A nanobody against a MafI family immunity protein

A tryptophan stood on a helix of the target, a MafI family immunity protein from Mycobacteriaceae, with aspartates beside it and the glycine-rich end of another helix nearby. A nanobody directed at this surface was varied in successive candidates, each built on the best design so far, called the baseline. All structures were computed, and every effect came from a model's assessment of the predicted interface rather than from measurement.

Target sequence: MSSSELSDVAWDLVEHCRAALSIPELNTAFVRLGVGDYSEAMVVALKSLTRSAGPPLTDQLLARLTSVEQTYHVEREFSELLAAAPRSG

Starting nanobody: QVQLVESGGGMVQPGGSLRLSCAASGFSFVDGAESWVRRAPGKGPEWVSTILQKRKKTYYADSVKGRFTISRDNAKNTLYLQMNSLKPEDTALYYCARVAPSELPHGYLAHWGQGTQVTVSS

Predicted starting complex, target first:
């Protein structure tokens, strides 16, 4: 996994969602980030936003996630979750 | 050939301190994530702390925040975890994981150490 934008976005996304993650989900997300499983960590984070009343994605974070989706090989589940994720104005 | 050697574990009383080291040989990680992960007996892996050297950011699990400090010595290519105010629940096998950028579809290569045991008991 590149330490550039994919890594940066994955860490920023999980931190954005931190309050919406349950304790087991938070552990899973940070373990995956820590070993470089960035796509899997981002899926955990996005699921929390779809399921709970966590902070919606900002326009900036959404743009970065969209750029990562187009630039890197990410899971189809990531794309589906990104499309469904709540947004702020 | 990359080798990661963890050291600094041991037995310590509650409230004590230990400093864990993770020394790499074979190459230097300048642009990647370096983490400590622990596994207590009968439990799955638990993330402890990560340093992103490029972004100059550190992250900690809530359970260790304020007590543990992750750092890196670039000259020695060594990752550290300073553990203060240790509690019995910190007892675990501590691993370092160091991740380098990759052009593979997953975009990373993870390297793991063998682990160093930390035991906190009264």

Numbering ran sequentially along each chain, without an antibody scheme. At the start, the binder's Thr50, Leu52 and Tyr59 lay against that tryptophan, Trp11, while its Arg55 paired with target Asp8 and Asp12. Binder Ser35, Val99, Tyr108 and Trp112 covered the target's helix end, from Gly34 to Gly36.

Adding A33Q to the binder was predicted to tighten binding. In CDR1, the alanine had only grazed target Tyr38. Glutamine lay against that ring and formed hydrogen bonds to target Trp11 and Tyr38 and to the backbone of target Leu33 and Gly34. Its amide, both donor and acceptor, probably tied the two parts of the site together. Binder Lys54 also gained contacts with target Ser4 and Asp8, while binder Pro101 left target Ser3. This candidate became the baseline.

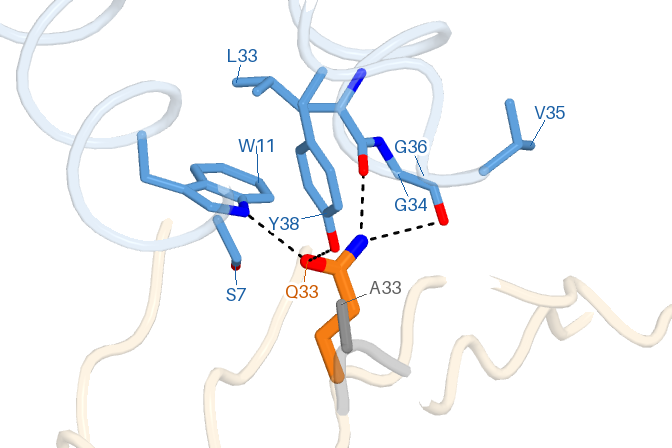
A33Q is shown with the old side chain in gray, the new in orange, and target residues including Trp11, Gly34 and Tyr38 in blue. These views use one predicted model apiece and draw its polar contacts as dashes; some don't hold up in repeat predictions, and the text doesn't count them.

Where V99Y/H106N was made, predicted affinity slipped. In CDR3, Val99 had rested on target Val35 and Gly36, and His106 on target Tyr72. Tyrosine may have been too bulky for the helix end, but the complex could not be modelled reliably and neither substitution was tested alone. The baseline stood.

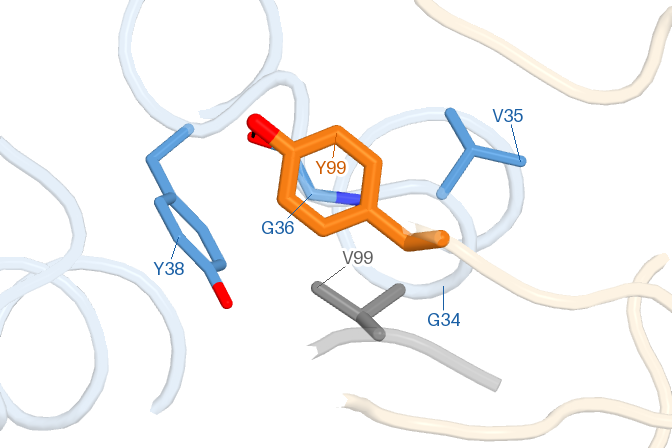
V99Y is shown beside target Gly34, Val35, Gly36 and Tyr38.

The candidate P101D/A110T was computed to be affinity-enhancing. In CDR3, Thr110 kept the alanine's contact with target Val35 and added a hydrogen bond to its backbone. Pro101 had brushed target Ser2, whereas Asp101 found no lasting partner. The threonine offered the more visible explanation, although the effects were not separated. Both were carried forward.

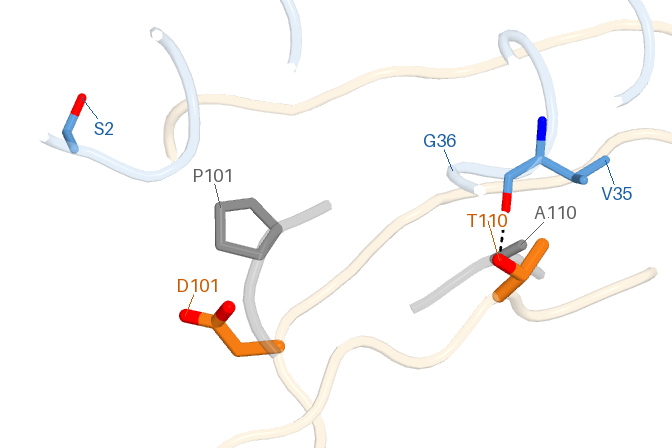
P101D and A110T are shown with target Ser2, Val35 and Gly36.

With Q33L/T50M/R55W/T110Q swapped in, the nanobody ended up a far weaker predicted binder, with no dependable placement on the target. Leucine could not reproduce the hydrogen bonds of binder Gln33, nor tryptophan the salt bridges of binder Arg55. Longer side chains also replaced the threonines against target Trp11 and Val35. Any of these changes might have contributed, and none was kept.

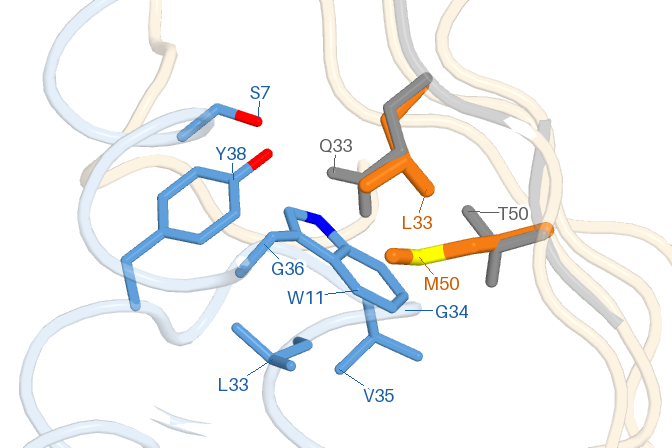
Q33L and T50M are laid onto the earlier design's pose, near target Trp11, Gly34 and Tyr38.

Adding S35Q was expected to weaken binding. The CDR1 serine had sat against target Gly34 and bonded to its backbone. Glutamine kept those interactions and also bonded to the backbone of target Val31, but binder Trp47 lost its packing on that valine. The extra bond apparently did not repay the disturbance of a close fit, and serine stayed.

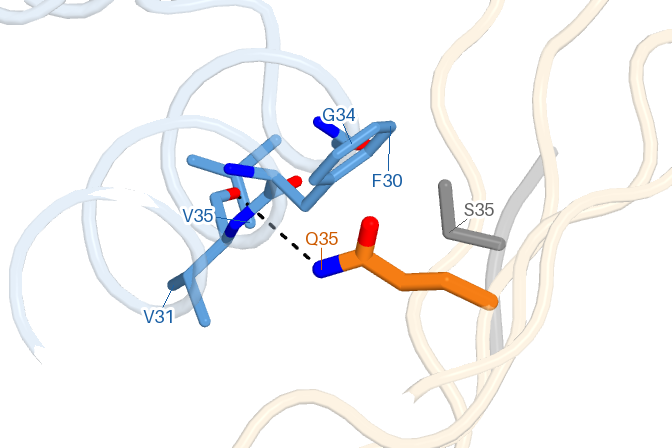
S35Q is shown with target Phe30, Val31, Gly34 and Val35.

Where Y108N was made, modelled affinity fell. The CDR3 tyrosine, by then resting on target Ser3, gave way to an asparagine that touched target Gly36 and bonded to its backbone. That bond seemingly did not replace what the larger side chain had supplied, and the substitution was dropped.

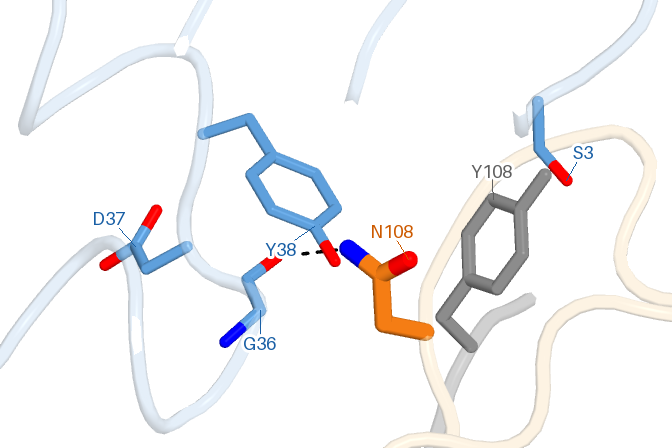
Y108N is shown with target Ser3, Gly36, Asp37 and Tyr38.

The candidate R55A was predicted to be affinity-lowering. The CDR2 arginine had formed salt bridges with target Asp8 and Asp12 and a hydrogen bond to the Asp8 backbone, whereas alanine made no stable contact. Attraction to the acidic patch presumably outweighed any repulsion from nearby target Arg64. Arginine was retained.

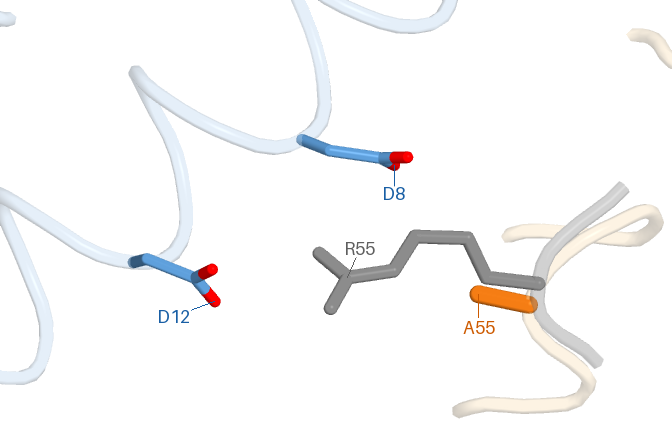
R55A is shown opposite target Asp8 and Asp12.

Swapping in S35G/R55N left a much weaker binder in the prediction. Glycine gave up the serine's hold on target Gly34, and neutral asparagine lost the arginine's pairing with target Asp8 and Asp12. Binder Asp101 gained a contact with target Ser3, but releasing separate polar anchors together probably cost far more. The baseline was unchanged.

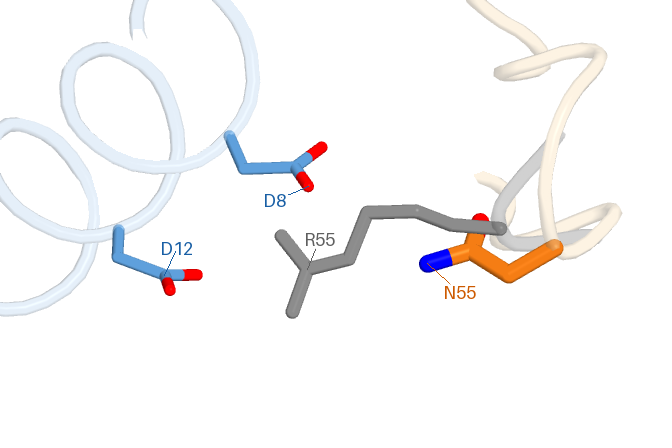
R55N is shown with target Asp8 and Asp12.

Adding Y108L/T110S was computed to loosen binding. Leucine lost the tyrosine's contact with target Ser3. Serine, despite its hydroxyl, kept neither the threonine's packing on target Val35 nor its backbone hydrogen bond, although binder Leu109 came to rest on that valine. The threonine's methyl group may have helped position its hydroxyl, but the paired change left the cause open. Neither was adopted.

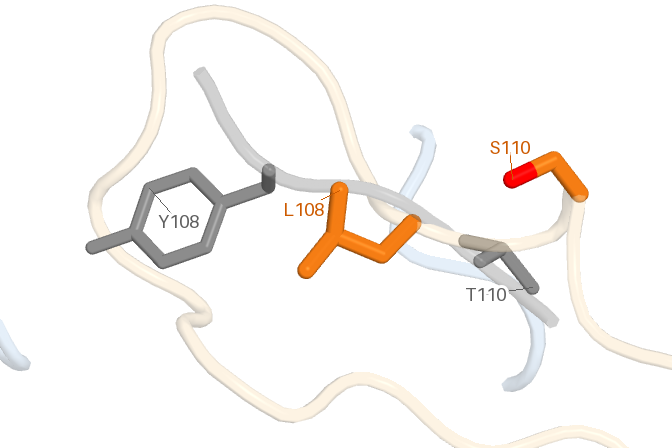
Y108L and T110S are shown with the old binder laid onto the new pose and no target residue near enough to draw.

Where L52R was made, predicted affinity climbed. The CDR2 leucine had offered only packing on target Trp11. Arginine preserved this and added a salt bridge to target Asp8, its long, positively charged side chain plausibly suiting an aromatic ring beside a carboxylate. The gain came even though binder Gln33 lost packing on Trp11 and binder Arg55 lost its links to target Asp12 and the Asp8 backbone. Arg52 entered the baseline.

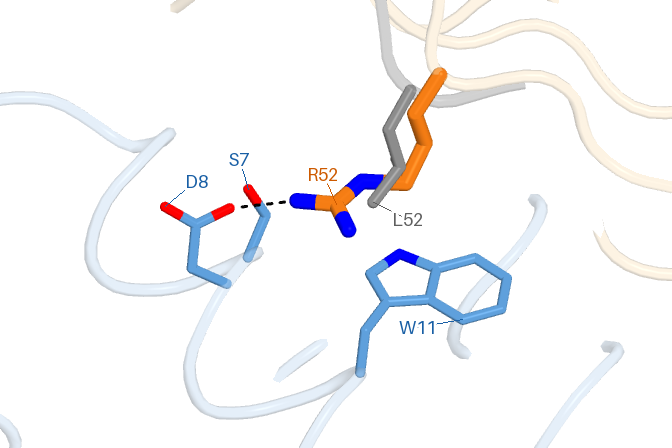
L52R is shown with target Ser7, Asp8 and Trp11.

The candidate R52I/R55F/V99F/E103Q was modelled as strongly affinity-lowering, and its binding geometry was uncertain. It removed both CDR2 arginines that paired with target Asp8 and put a large ring where valine had fitted against target Val35 and Gly36. Binder Glu103 had held no regular contact. Lost charge pairing and crowding were both plausible causes, and the set was discarded.

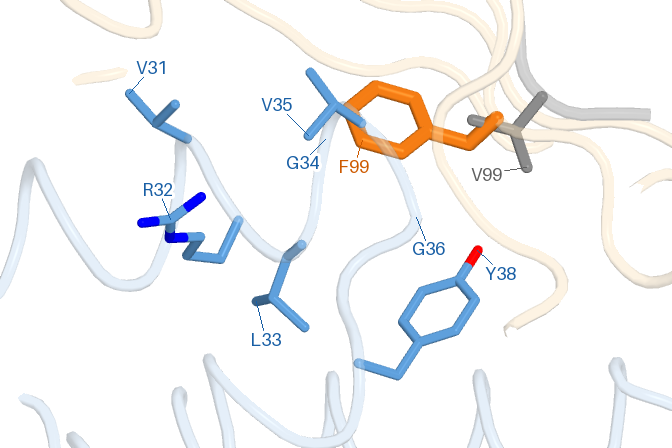
V99F is laid onto the earlier design's pose, near target residues including Gly34, Val35 and Gly36.

With G32L/S102L swapped in, the nanobody emerged as a stronger predicted binder. In CDR1, leucine reached target Ser4, Ser7 and Tyr38, where glycine had engaged nothing. In CDR3, Leu102 lost the serine's faint contact with target Ser3. Binder Asp101 and Tyr108 gained interactions with Ser3, however, and binder Leu104 met target Tyr72. Filling unused space at position 32 was a likely contribution, though not an isolated one. Both leucines were kept.

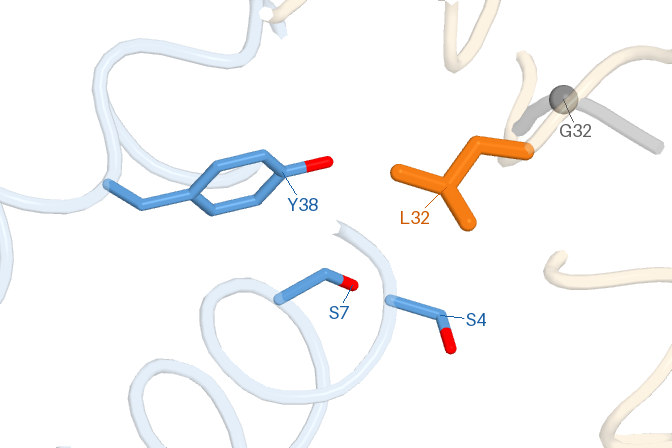
G32L is shown with target Ser4, Ser7 and Tyr38.

Adding E103R/Y108L made essentially no difference to predicted binding. Binder Glu103 had skimmed target Ser3, while binder Tyr108 had bonded to the Ser3 backbone and lain against target Ser3, Leu6 and Tyr38. Neither replacement held a contact, and binder Asp101 and Leu104 also disengaged. The contacts did not explain why these losses cost so little. The baseline remained.

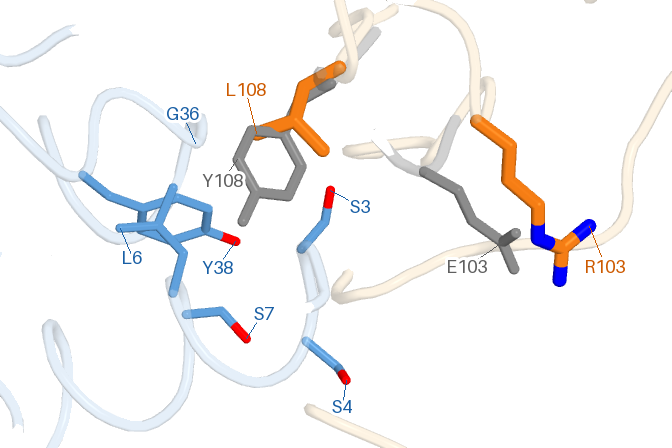
E103R and Y108L are shown with target residues including Ser3, Leu6 and Tyr38.

Where Q33A/V99L was made, computed affinity dropped sharply. Alanine erased the glutamine's hydrogen bonds to target Trp11, Tyr38 and the helix-end backbone, and leucine touched target Val35 but no longer Gly36. Binder Ser35 and Pro45 also lost their bonds to target Gly34 and Asn27, respectively, suggesting wider loosening. This agreed with the earlier gain from A33Q, although V99L may have added to the loss. Both were set aside.

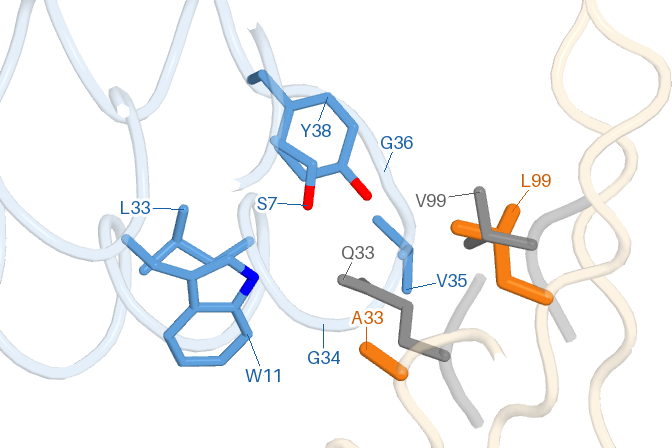
Q33A and V99L are shown with target residues including Trp11, Val35 and Tyr38.

The candidate S35E/T50V was predicted to be severely affinity-lowering. In CDR2, valine still lay on target Trp11, as threonine had. Glutamate touched target Gly34 without the serine's backbone hydrogen bond, and CDR3 lost packing on target Ser3 and Leu6. A carboxylate cannot donate to backbone carbonyls and was probably ill suited there, but a cost from T50V could not be excluded. The baseline held.

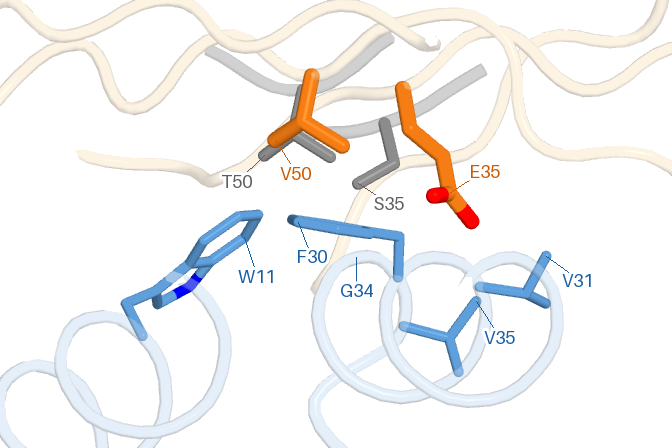
S35E and T50V are shown with target residues including Trp11, Val31 and Gly34.

With D101I/T110I swapped in, the nanobody was expected to bind much like the baseline. Binder Ile101 rested on target Ser3 and Ser4, where aspartate had bonded to Ser3. Binder Ile110 lay against target Val35 in place of the threonine's backbone bond. Nonpolar contact appeared to compensate for the lost hydrogen bonds, but the pair was not carried forward.

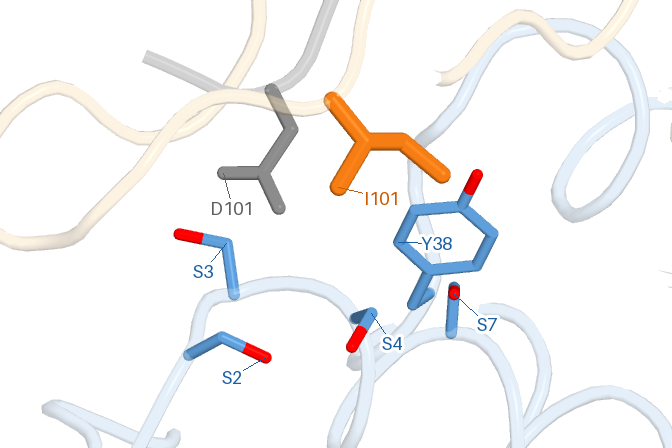
D101I is shown with target residues including Ser2, Ser3 and Ser4.

Adding Y108L alone left modelled binding about the same. Leucine kept contact with target Tyr38 but gave up target Ser3 and Leu6, and binder Leu104 left target Tyr72. This tolerance hinted that T110S had caused the earlier decline of Y108L/T110S, although the baseline had changed in between. Tyrosine stayed.

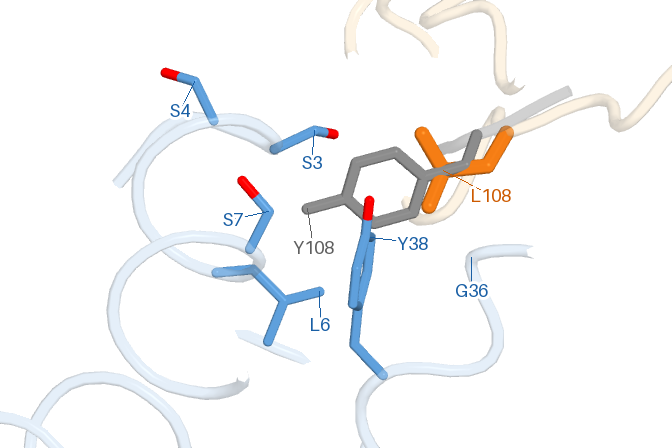
Y108L is shown with target residues including Ser3, Leu6 and Tyr38.

Where S28T/Q53F/K54N/E103R was made, predicted affinity rose. In CDR2, Lys54 no longer had a regular partner, and asparagine there formed a hydrogen bond to target Asp8. In CDR3, Arg103 settled against target Ser3, which glutamate had only skimmed, while Tyr108 traded its packing on Ser3 for packing and a backbone bond at target Ser7. Binder positions 28 and 53 made no persistent contact before or after. A better fit along the target's first helix may have been responsible, but no single substitution could be credited. All were kept.

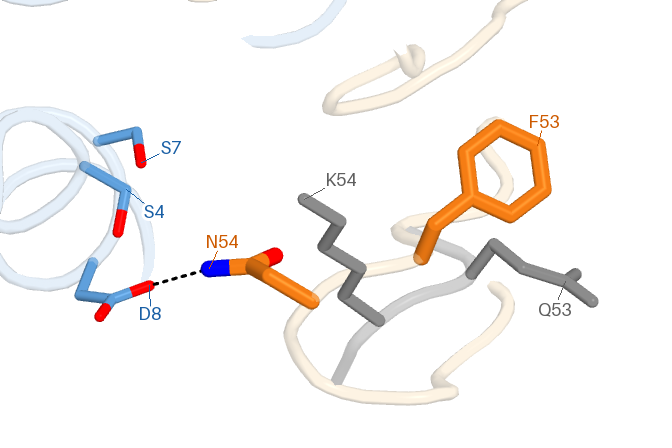
Q53F and K54N are shown with target Ser4, Ser7 and Asp8.

That candidate was the best overall, with a confidently modelled interface and far better predicted binding than the start. It carried S28T/G32L/A33Q/L52R/Q53F/K54N/P101D/S102L/E103R/A110T.

Final nanobody: QVQLVESGGGMVQPGGSLRLSCAASGFTFVDLQESWVRRAPGKGPEWVSTIRFNRKKTYYADSVKGRFTISRDNAKNTLYLQMNSLKPEDTALYYCARVADLRLPHGYLTHWGQGTQVTVSS

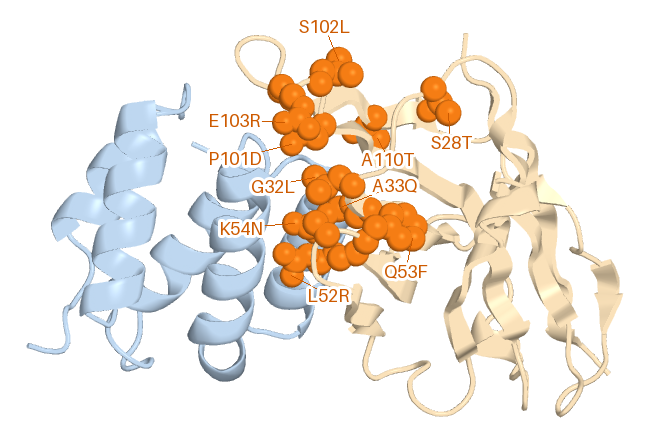
The whole final complex is shown with the target in pale blue, the binder in pale orange, and side chains that differ from the start as orange spheres.

The predictions favored a close polar fit around the target's helix end: glutamine at binder position 33, linking that backbone to target Trp11 and Tyr38, and a small hydrogen-bonding serine at 35. Valine at binder position 99 and threonine at 110 covered target Val35, with isoleucine at 110 tolerated in a paired change. The binder's framework contacts, Pro45 and Trp47 at target Asn27, Asp62 at target Arg18 and Trp112 at target Val35, were present in the final design but never varied.

Around target Trp11 and Asp8, the predictions favored arginine at binder position 52, which combined packing with charge pairing. Binder Arg55 helped when tested, although it was absent from the final contacts. Leucine at binder position 32 and asparagine at 54 arrived in favorable combinations, while positions 101, 103 and 108 accepted more than one kind of side chain. The candidates to avoid, on these predictions, were those that removed the amide at binder position 33, enlarged or removed the side chain at 35, added bulk at 99, stripped CDR2 of its arginines or put asparagine at 108.